# Side-chain requirements for a minibinder against a cupin domain

A tryptophan on one of the target's β-strands was the most distinctive residue of this site, offering a broad aromatic surface beside a run of hydrophobic side chains. The target was an (S)-ureidoglycine aminohydrolase cupin domain-containing protein from Alphaproteobacteria, possibly represented by a single domain, and the binder was an 86-residue miniprotein. Every structure and outcome described here was computed, and none was measured.

Target sequence: MTTIYSNVKDDAGRIKAAVAENGAQSYRRMVWEDQGNSDTAVKAAVWIAEPGVYPYPARALEETFVVMEGEADCRIGEGEKRRIGPGTIVVVPKGATAWLEVLTSFRKFAMVVPKP

Starting binder sequence: SENEADGITLPLIDENGDERQATVEEFREILLEQLKRAKKAQGGSNSEGLKKMAEFLIEVFAVLVVKYPEAQKKFAKEVKEILEKQ

In silico complex, binder last:
């Protein structure tokens, strides 16, 4: 294996995030967070997880994420269950819940930015 | 296609839960739009957070589009142009 990175795989400073139904602990590495209001809030973070079913509560703002590593099954709101893997972009609309079953070691880069 | 990035697609799950294939160009444009929105949210300024997000986006794109160095160069250039724009 050659070195491929990239600070996107540097997990220094990660914090605990959601816990899966099976007890697996996920982590979040914040790249940038500014709480702001609905017009100015910005969040960019890497989410890191092991297999499990994770809660995905409704977001106050639209979230776009791109899968970096691993595979999961994902359902947005009332949508169909879809398999997602590296390079998949997912748009989670404002106020939607999602369902996420992580199938392998998994990493996604998530962005919440105001919509024009 | 035999052209480097032509014909390469990546899955996109849209806001309605529908899956379609996006070209590398569409993938690039989606990421650039996130950066543009973030800069606008900052009043057009280049905060430290915005710069870190930009750097991350370049690295995310490079990891996912590793076989297409011209697409990577184009993306990095466009990210820098967004940061340099008043």
């Amino acid at each position: 294996m050659t070195t491929i990175y990239s600070n996107v795989k540097d997990d220094a400073g990660r914090i605990k995030a959601a816990v899966a139904e099976n007890g697996a602990q996920s982590y979040r590495r914040m790249v940038w967070e500014d709480q702001g209001n609905s017009d100015t809030a910005v969040k960019a973070a890497v989410w890191i997880a092991e297999p499990g079913v994770y809660p995905y509560p409704a977001r106050a703002l639209e979230e776009t994420f791109v899968v970096m590593e691993g595979e999961a099954d994902c359902r947005i709101g009332e949508g169909e269950k879809r398999r997602i893997g590296p390079g998949t972009i997912v748009v989670v609309p404002k106020g939607a819940t999602a369902w996420l079953e992580v199938l392998t070691s998994f990493r996604k880069f998530a962005m919440v930015v105001p919509k024009p | 296609s035999e052209n480097e990035a032509d014909g390469i697609t990546l899955p996109l799950i849209d806001e309605n839960g529908d899956e379609r294939q996006a070209t590398v160009e569409e993938f690039r444009e989606i990421l650039l739009e996130q950066l543009k929105r973030a800069k606008k949210a900052q009043g057009g300024s280049n905060s430290e957070g915005l710069k870190k997000m930009a750097e991350f986006l370049i690295e995310v794109f490079a990891v996912l589009v590793v076989k297409y160095p011209e697409a990577q160069k184009k993306f990095a250039k466009e990210v820098k142009e967004i940061l340099e724009k008043q």

In the starting model, the binder's strand 1 paired with the backbone of target Ile89 and Val91, while helices 2 and 3 covered the surface around target Trp32, Phe109 and Met111. Each round made changes to the baseline, meaning the best binder so far, and was judged against it.

## The strand pairing and its flanks

Round 1 combined Leu10→Asn, Pro11→Met, Ile30→Val and Leu57→Val. Put simply, the binder was predicted to hold the target less tightly, and the baseline stood. Met11 added a backbone hydrogen bond to target Gly87, but Asn10 only grazed that glycine, where leucine had rested against it. Val30 and Val57 still met target Ile89 and Phe109, respectively, with shorter side chains. Thinner hydrophobic packing may have outweighed the new bond.

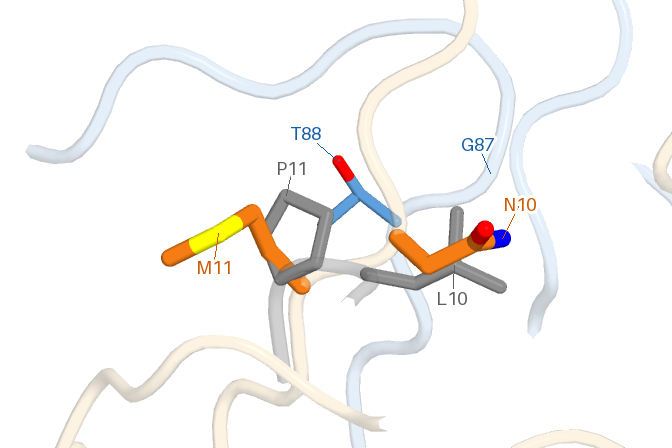
Pro11→Met and Leu10→Asn beside target Gly87 and Thr88, with old side chains in gray, new ones in orange and target residues in blue. Throughout, dashed lines are the polar contacts of just the one model drawn; the description keeps to bonds found in a majority of the models.

Round 2 introduced Gly17→Asp and Leu50→Tyr. Per the model, these probably lowered affinity, and neither was kept. Asp17 retained the backbone hydrogen bond to target Arg82 and added a salt bridge, while Tyr50 lay against target Trp32 as leucine had. The contacts did not explain the decline, although glycine can adopt backbone shapes that are costly for other residues.

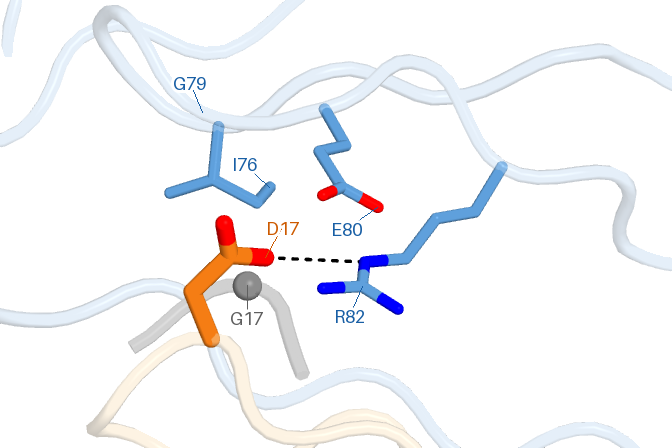
Gly17→Asp with target Ile76, Glu80 and Arg82.

Round 3 made Leu12→Val, Glu15→Gln, Glu33→Lys and Glu59→Phe. In simulations of the complex, the variant was predicted to bind far less favorably than the baseline, and it was discarded. It could not be placed reliably on the target, so its contacts were unknown. Previously, Leu12 had touched target Ile89, Glu15 had touched target Pro93, and Glu33 had had no stable partner. Glu59 had hydrogen-bonded to the backbone of target Asn7, which a phenylalanine side chain cannot do, making that change a plausible but unproven cause.

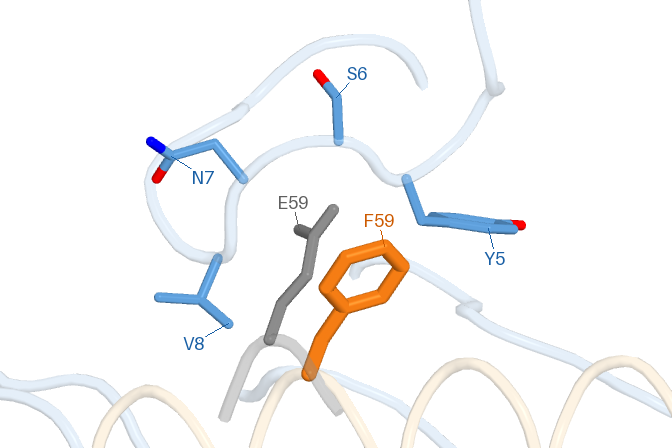
Glu59→Phe near target Tyr5, Ser6, Asn7 and Val8.

Round 4 paired Ile13→Phe with Leu50→Gln. The predicted grip on the target was much weaker, and both were dropped. Phe13 kept the strand pairing and reached beyond target Arg82 and Val90 to Ile84 and Thr88, but binder Gly17 lost its hydrogen bond to Arg82. Gln50 set a polar amide against target Trp32. The ring may have crowded the paired strands, or glutamine may have been a poor cover for the tryptophan.

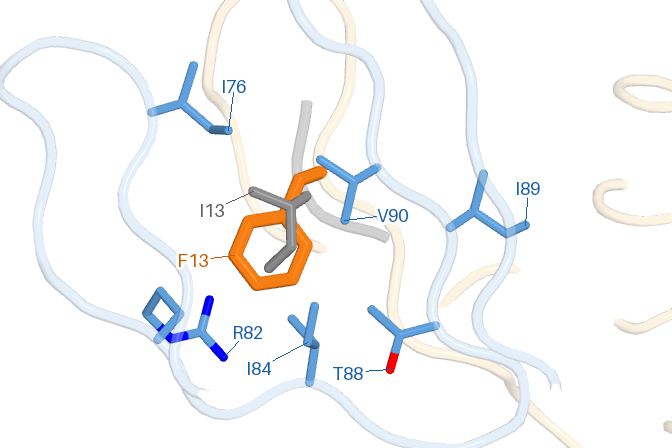
Ile13→Phe among target Arg82, Ile84, Thr88 and Val90.

Round 5 tested Glu15→Ala and Ile30→Thr. According to the model, affinity probably did not change, so the starting design remained the baseline. Ala15 still touched target Pro93 and Thr30 still touched target Ile89, suggesting that neither contact needed the larger original side chain.

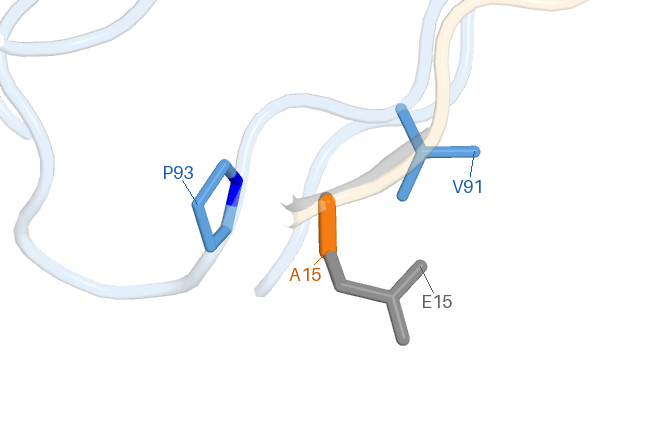
Glu15→Ala beside target Val91 and Pro93.

## Helix 3 and the target's N-terminal segment

Round 6 brought Phe56→Thr and Leu64→Val. In simulations, this variant was predicted to bind more favorably, and it became the baseline. Thr56 stayed against target Asn7, Val31 and Phe109 but gave up Val8 and Val46. Val64 kept target Gly87 and released Met68 and Pro86. Meanwhile, binder Lys52 gained a hydrogen bond to target Asn7, and binder Glu59 gained one to the backbone of target Val8. Reduced bulk may have let helix 3 settle against this segment, though neither change was tested alone.

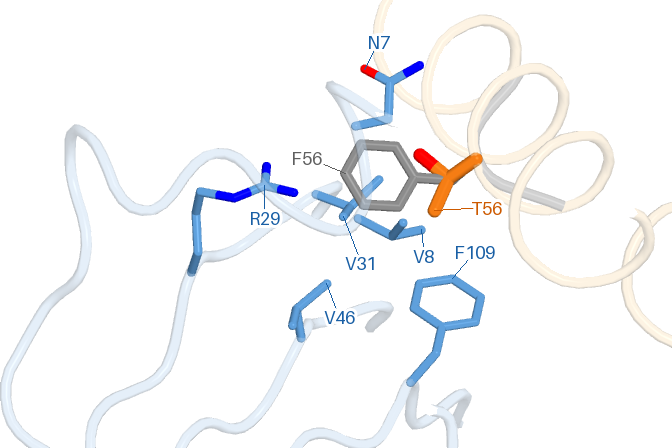
Phe56→Thr with target Asn7, Val8, Val31, Val46 and Phe109.

Round 7 made Asp14→Ser and Lys52→Arg. In short, the binder was expected to stick just as before, and neither was adopted. Position 14 remained at the fringe, near target Val91. Arg52 exchanged lysine's contacts with target Asn7 and Val31 for a hydrogen bond to the Val31 backbone, apparently an even trade.

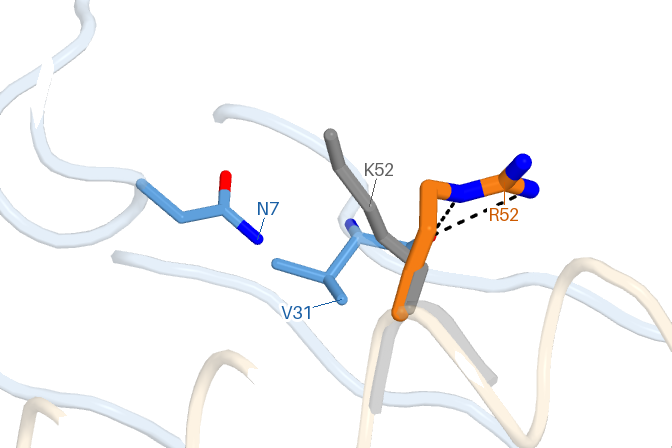
Lys52→Arg beside target Asn7 and Val31.

Round 8 combined Glu19→Phe, Ala22→Leu, Asn46→Asp and Val63→Tyr. Per the model, the set probably raised affinity, and all four entered the baseline. Where Val63 had touched target Tyr5, the longer Tyr63 also reached Met68 and Glu69, hydrogen-bonding to the glutamate. Phe19 lay against target Arg82 as glutamate had, offering a ring of the kind that often pairs well with arginine, although binder Gly17 lost its bond to that residue. Leu22 came to brush target Ile89, and position 46 still had no stable partner. Modest gains in coverage may have added up, but no single change could be credited.

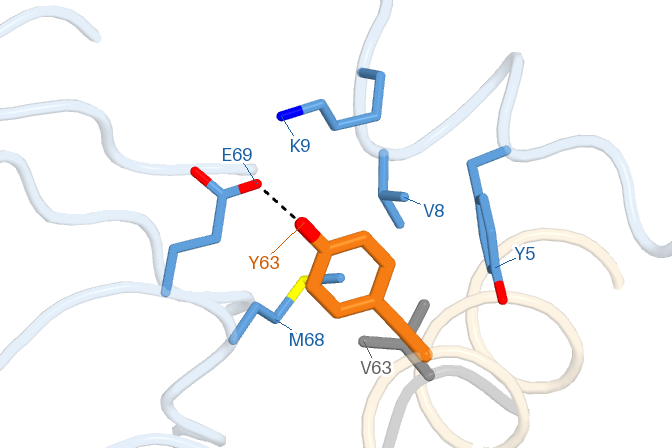
Val63→Tyr with target Tyr5, Met68 and Glu69.

## Helix 2 and the surrounding rim

Round 9 introduced Leu12→Lys, Asp14→Asn, Arg37→Leu and Lys40→Met. The simulated complex was less favorable than the baseline, and the set was rejected. Arg37 had formed a salt bridge with target Glu62 and rested against Pro116, whereas Leu37 only skimmed the target's loop from Val113 to Pro116. Lys12 placed a charged residue against hydrophobic target Ile89, while Asn14 and Met40 stayed marginal. Binder Lys52 and Glu59 also lost hydrogen bonds to target Asn7, so the cost may have been spread across the interface.

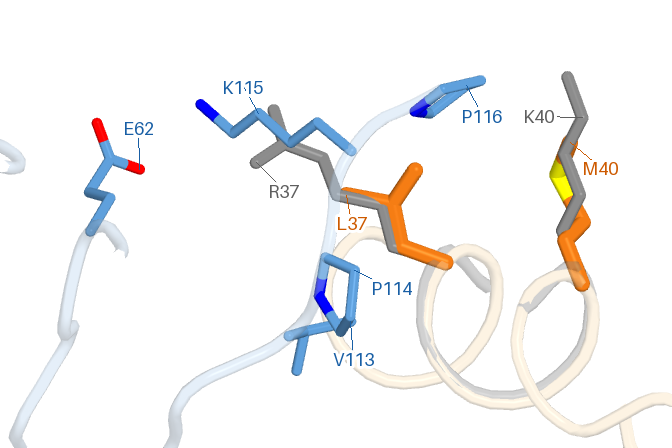
Arg37→Leu and Lys40→Met near target Glu62 and the loop from Val113 to Pro116.

Round 10 made Phe27→Lys, Arg37→Ile, Lys52→Leu and Thr56→Met. Put simply, predicted binding was far weaker, and none was kept. Lys27 hydrogen-bonded to the backbone of target Gly87 and still touched Ile89, but lost phenylalanine's contact with Val66. Ile37 lay along the target's C-terminal loop without the Glu62 salt bridge, Leu52 could not hydrogen-bond to target Asn7, and Met56 added contact with target Val8. Binder Pro11 and Leu12 both lost their hold on target Ile89, including a backbone bond, suggesting that Phe27 may have helped support the strand pairing.

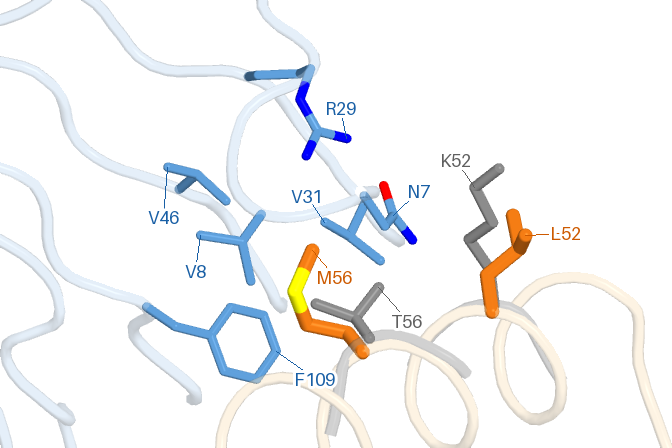
Thr56→Met and Lys52→Leu with target Asn7, Val8, Val31 and Phe109.

Round 11 paired Pro11→Thr with Gln42→Thr. The model indicated that affinity was probably unaltered, and the baseline stood. Thr11, which has the backbone NH that proline lacks, added a backbone bond to target Gly87 and also hydrogen-bonded to Thr88. Thr42 preserved the contact with target Trp32. The new bonds may merely have replaced bonds to water.

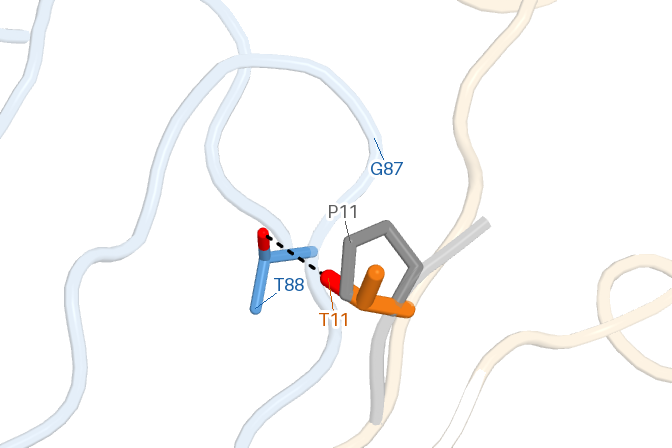
Pro11→Thr beside target Gly87 and Thr88.

Round 12 tested Glu15→Asp, Ala41→Arg, Glu55→Val and Val64→Ile. In simulations, the variant was predicted to bind about as favorably as the baseline, and it was not adopted. Asp15 moved against target Val91, close to the like charge of Glu62, and Arg41 touched target Thr40 where alanine had touched Pro114. Val55 still only grazed target Asn7, and Ile64 kept target Gly87. These positions appeared tolerant, and binder Lys52 lost its bond to Asn7 without a net penalty.

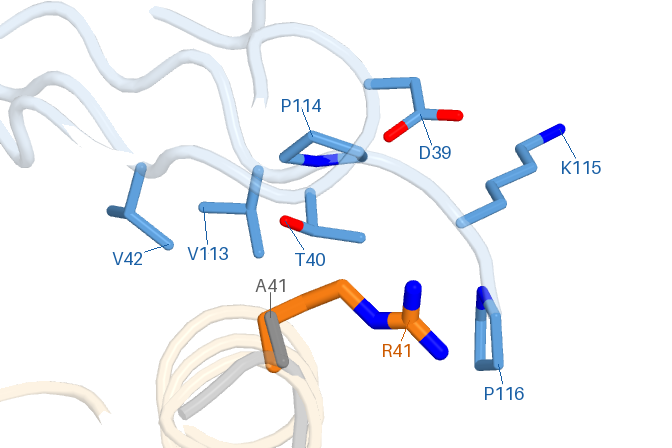
Ala41→Arg near target Thr40, Val42 and Pro114.

## Strand 1 and the helical face

Round 13 combined Pro11→Asn, Leu12→Val, Gln42→Thr and Ala54→Gly. The binder was predicted to hold on just as before, leaving the baseline in place. Asn11 bonded to target Gly87 and Thr88 as threonine had, Val12 kept target Ile89, and Thr42 kept target Trp32. Position 54 had no stable partner in either form. Leu12→Val was therefore unlikely to explain round 3 by itself.

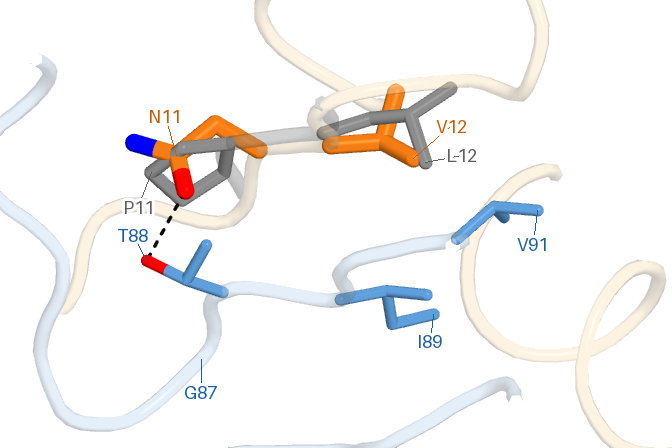
Pro11→Asn and Leu12→Val along target Gly87, Thr88, Ile89 and Val91.

Round 14 made Lys40→Ile and Gln42→Thr. Per the model, they probably left affinity unchanged, and neither was retained. Ile40 lost lysine's faint contact with target Pro116, which seemingly contributed little, and threonine again replaced glutamine against target Trp32.

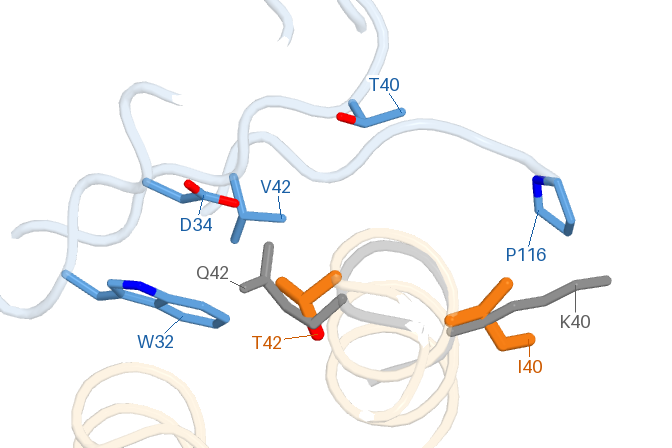
Gln42→Thr and Lys40→Ile with target Trp32, Thr40, Val42 and Pro116.

Round 15 introduced Pro11→Arg, Ile30→Tyr, Thr56→Glu and Tyr63→Leu. The simulated complex was about as favorable as the baseline, which stood. Glu56 left target Asn7 but formed salt bridges with Lys9 and Arg29. Tyr30 extended from target Ile89 to Val91, and Arg11 added the backbone bond to target Gly87. Against this, Leu63 retained only target Met68, and binder Arg37 lost its salt bridge to target Glu62. Gains and losses may have cancelled.

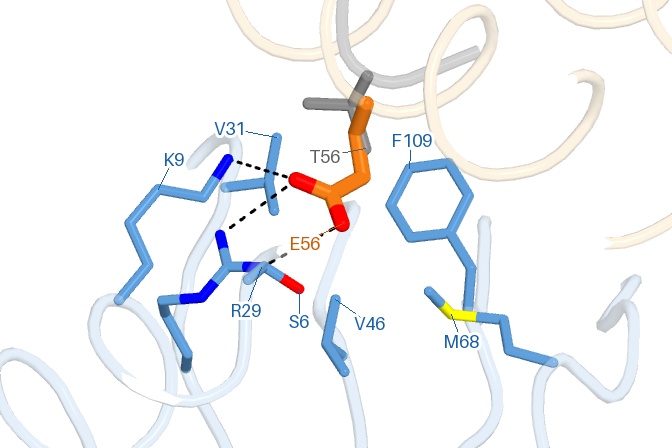
Thr56→Glu with target Lys9, Arg29, Val31 and Phe109.

Round 16 tested Pro11→Asp, Phe19→His, Tyr63→Pro and Val64→Phe. Put simply, predicted binding stayed about the same, and the set was not adopted. Asp11 bonded to target Gly87 and Thr88, and His19 kept a ring against target Arg82. Pro63 lost tyrosine's contacts apart from a slight touch on target Met68, while Phe64 reached from target Gly87 to Met68 and Pro86, perhaps compensating. Neither tyrosine at 63 nor a small residue at 64 thus appeared essential.

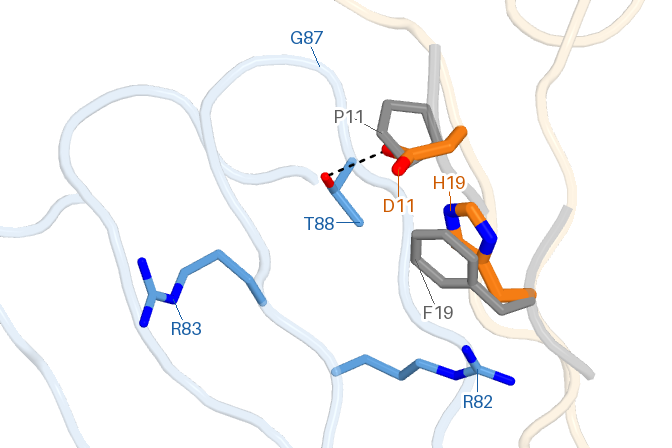
Pro11→Asp and Phe19→His near target Arg82, Gly87 and Thr88.

## What the target asked of a binder

The best design overall came from round 8. It carried Glu19→Phe, Ala22→Leu, Asn46→Asp, Phe56→Thr, Val63→Tyr and Leu64→Val, and was predicted to bind better than the starting design, with a confidently modelled interface.

Final binder sequence: SENEADGITLPLIDENGDFRQLTVEEFREILLEQLKRAKKAQGGSDSEGLKKMAETLIEVFAYVVVKYPEAQKKFAKEVKEILEKQ

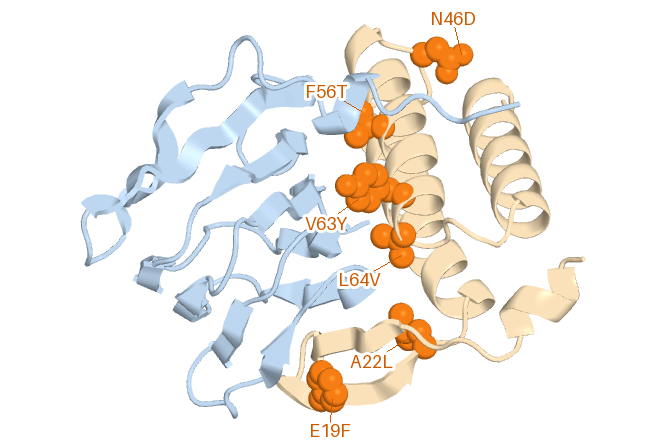
The whole final complex, with the target in pale blue, the binder in pale orange and side chains that differ from the start as orange spheres.

The predictions favored a binder strand paired with target Ile89 and Val91, with leucine or valine at binder position 12, isoleucine at 13 and Phe27 alongside. They favored nonpolar cover for target Trp32, Phe109 and Met111, supplied by binder Leu50, Met53, Leu57 and Val60. Toward the target's N-terminal segment, they favored Glu59 as a partner for the backbone and a polar residue, threonine or glutamate, at 56. Arginine at 37 and a ring at 19 accompanied the best predictions, though the salt bridge from Arg37 was not indispensable. Binder positions 11, 15, 30, 42, 63 and 64 accepted varied side chains.

The changes to avoid, with the caution that each was tested alongside others, were lysine at binder positions 12 or 27, phenylalanine at 13 or 59, aspartate at 17, aliphatic replacements for Arg37, and tyrosine or glutamine at 50. Overall, the predictions favored preserving the strand pairing and its hydrophobic support over adding hydrogen bonds or salt bridges at the rim.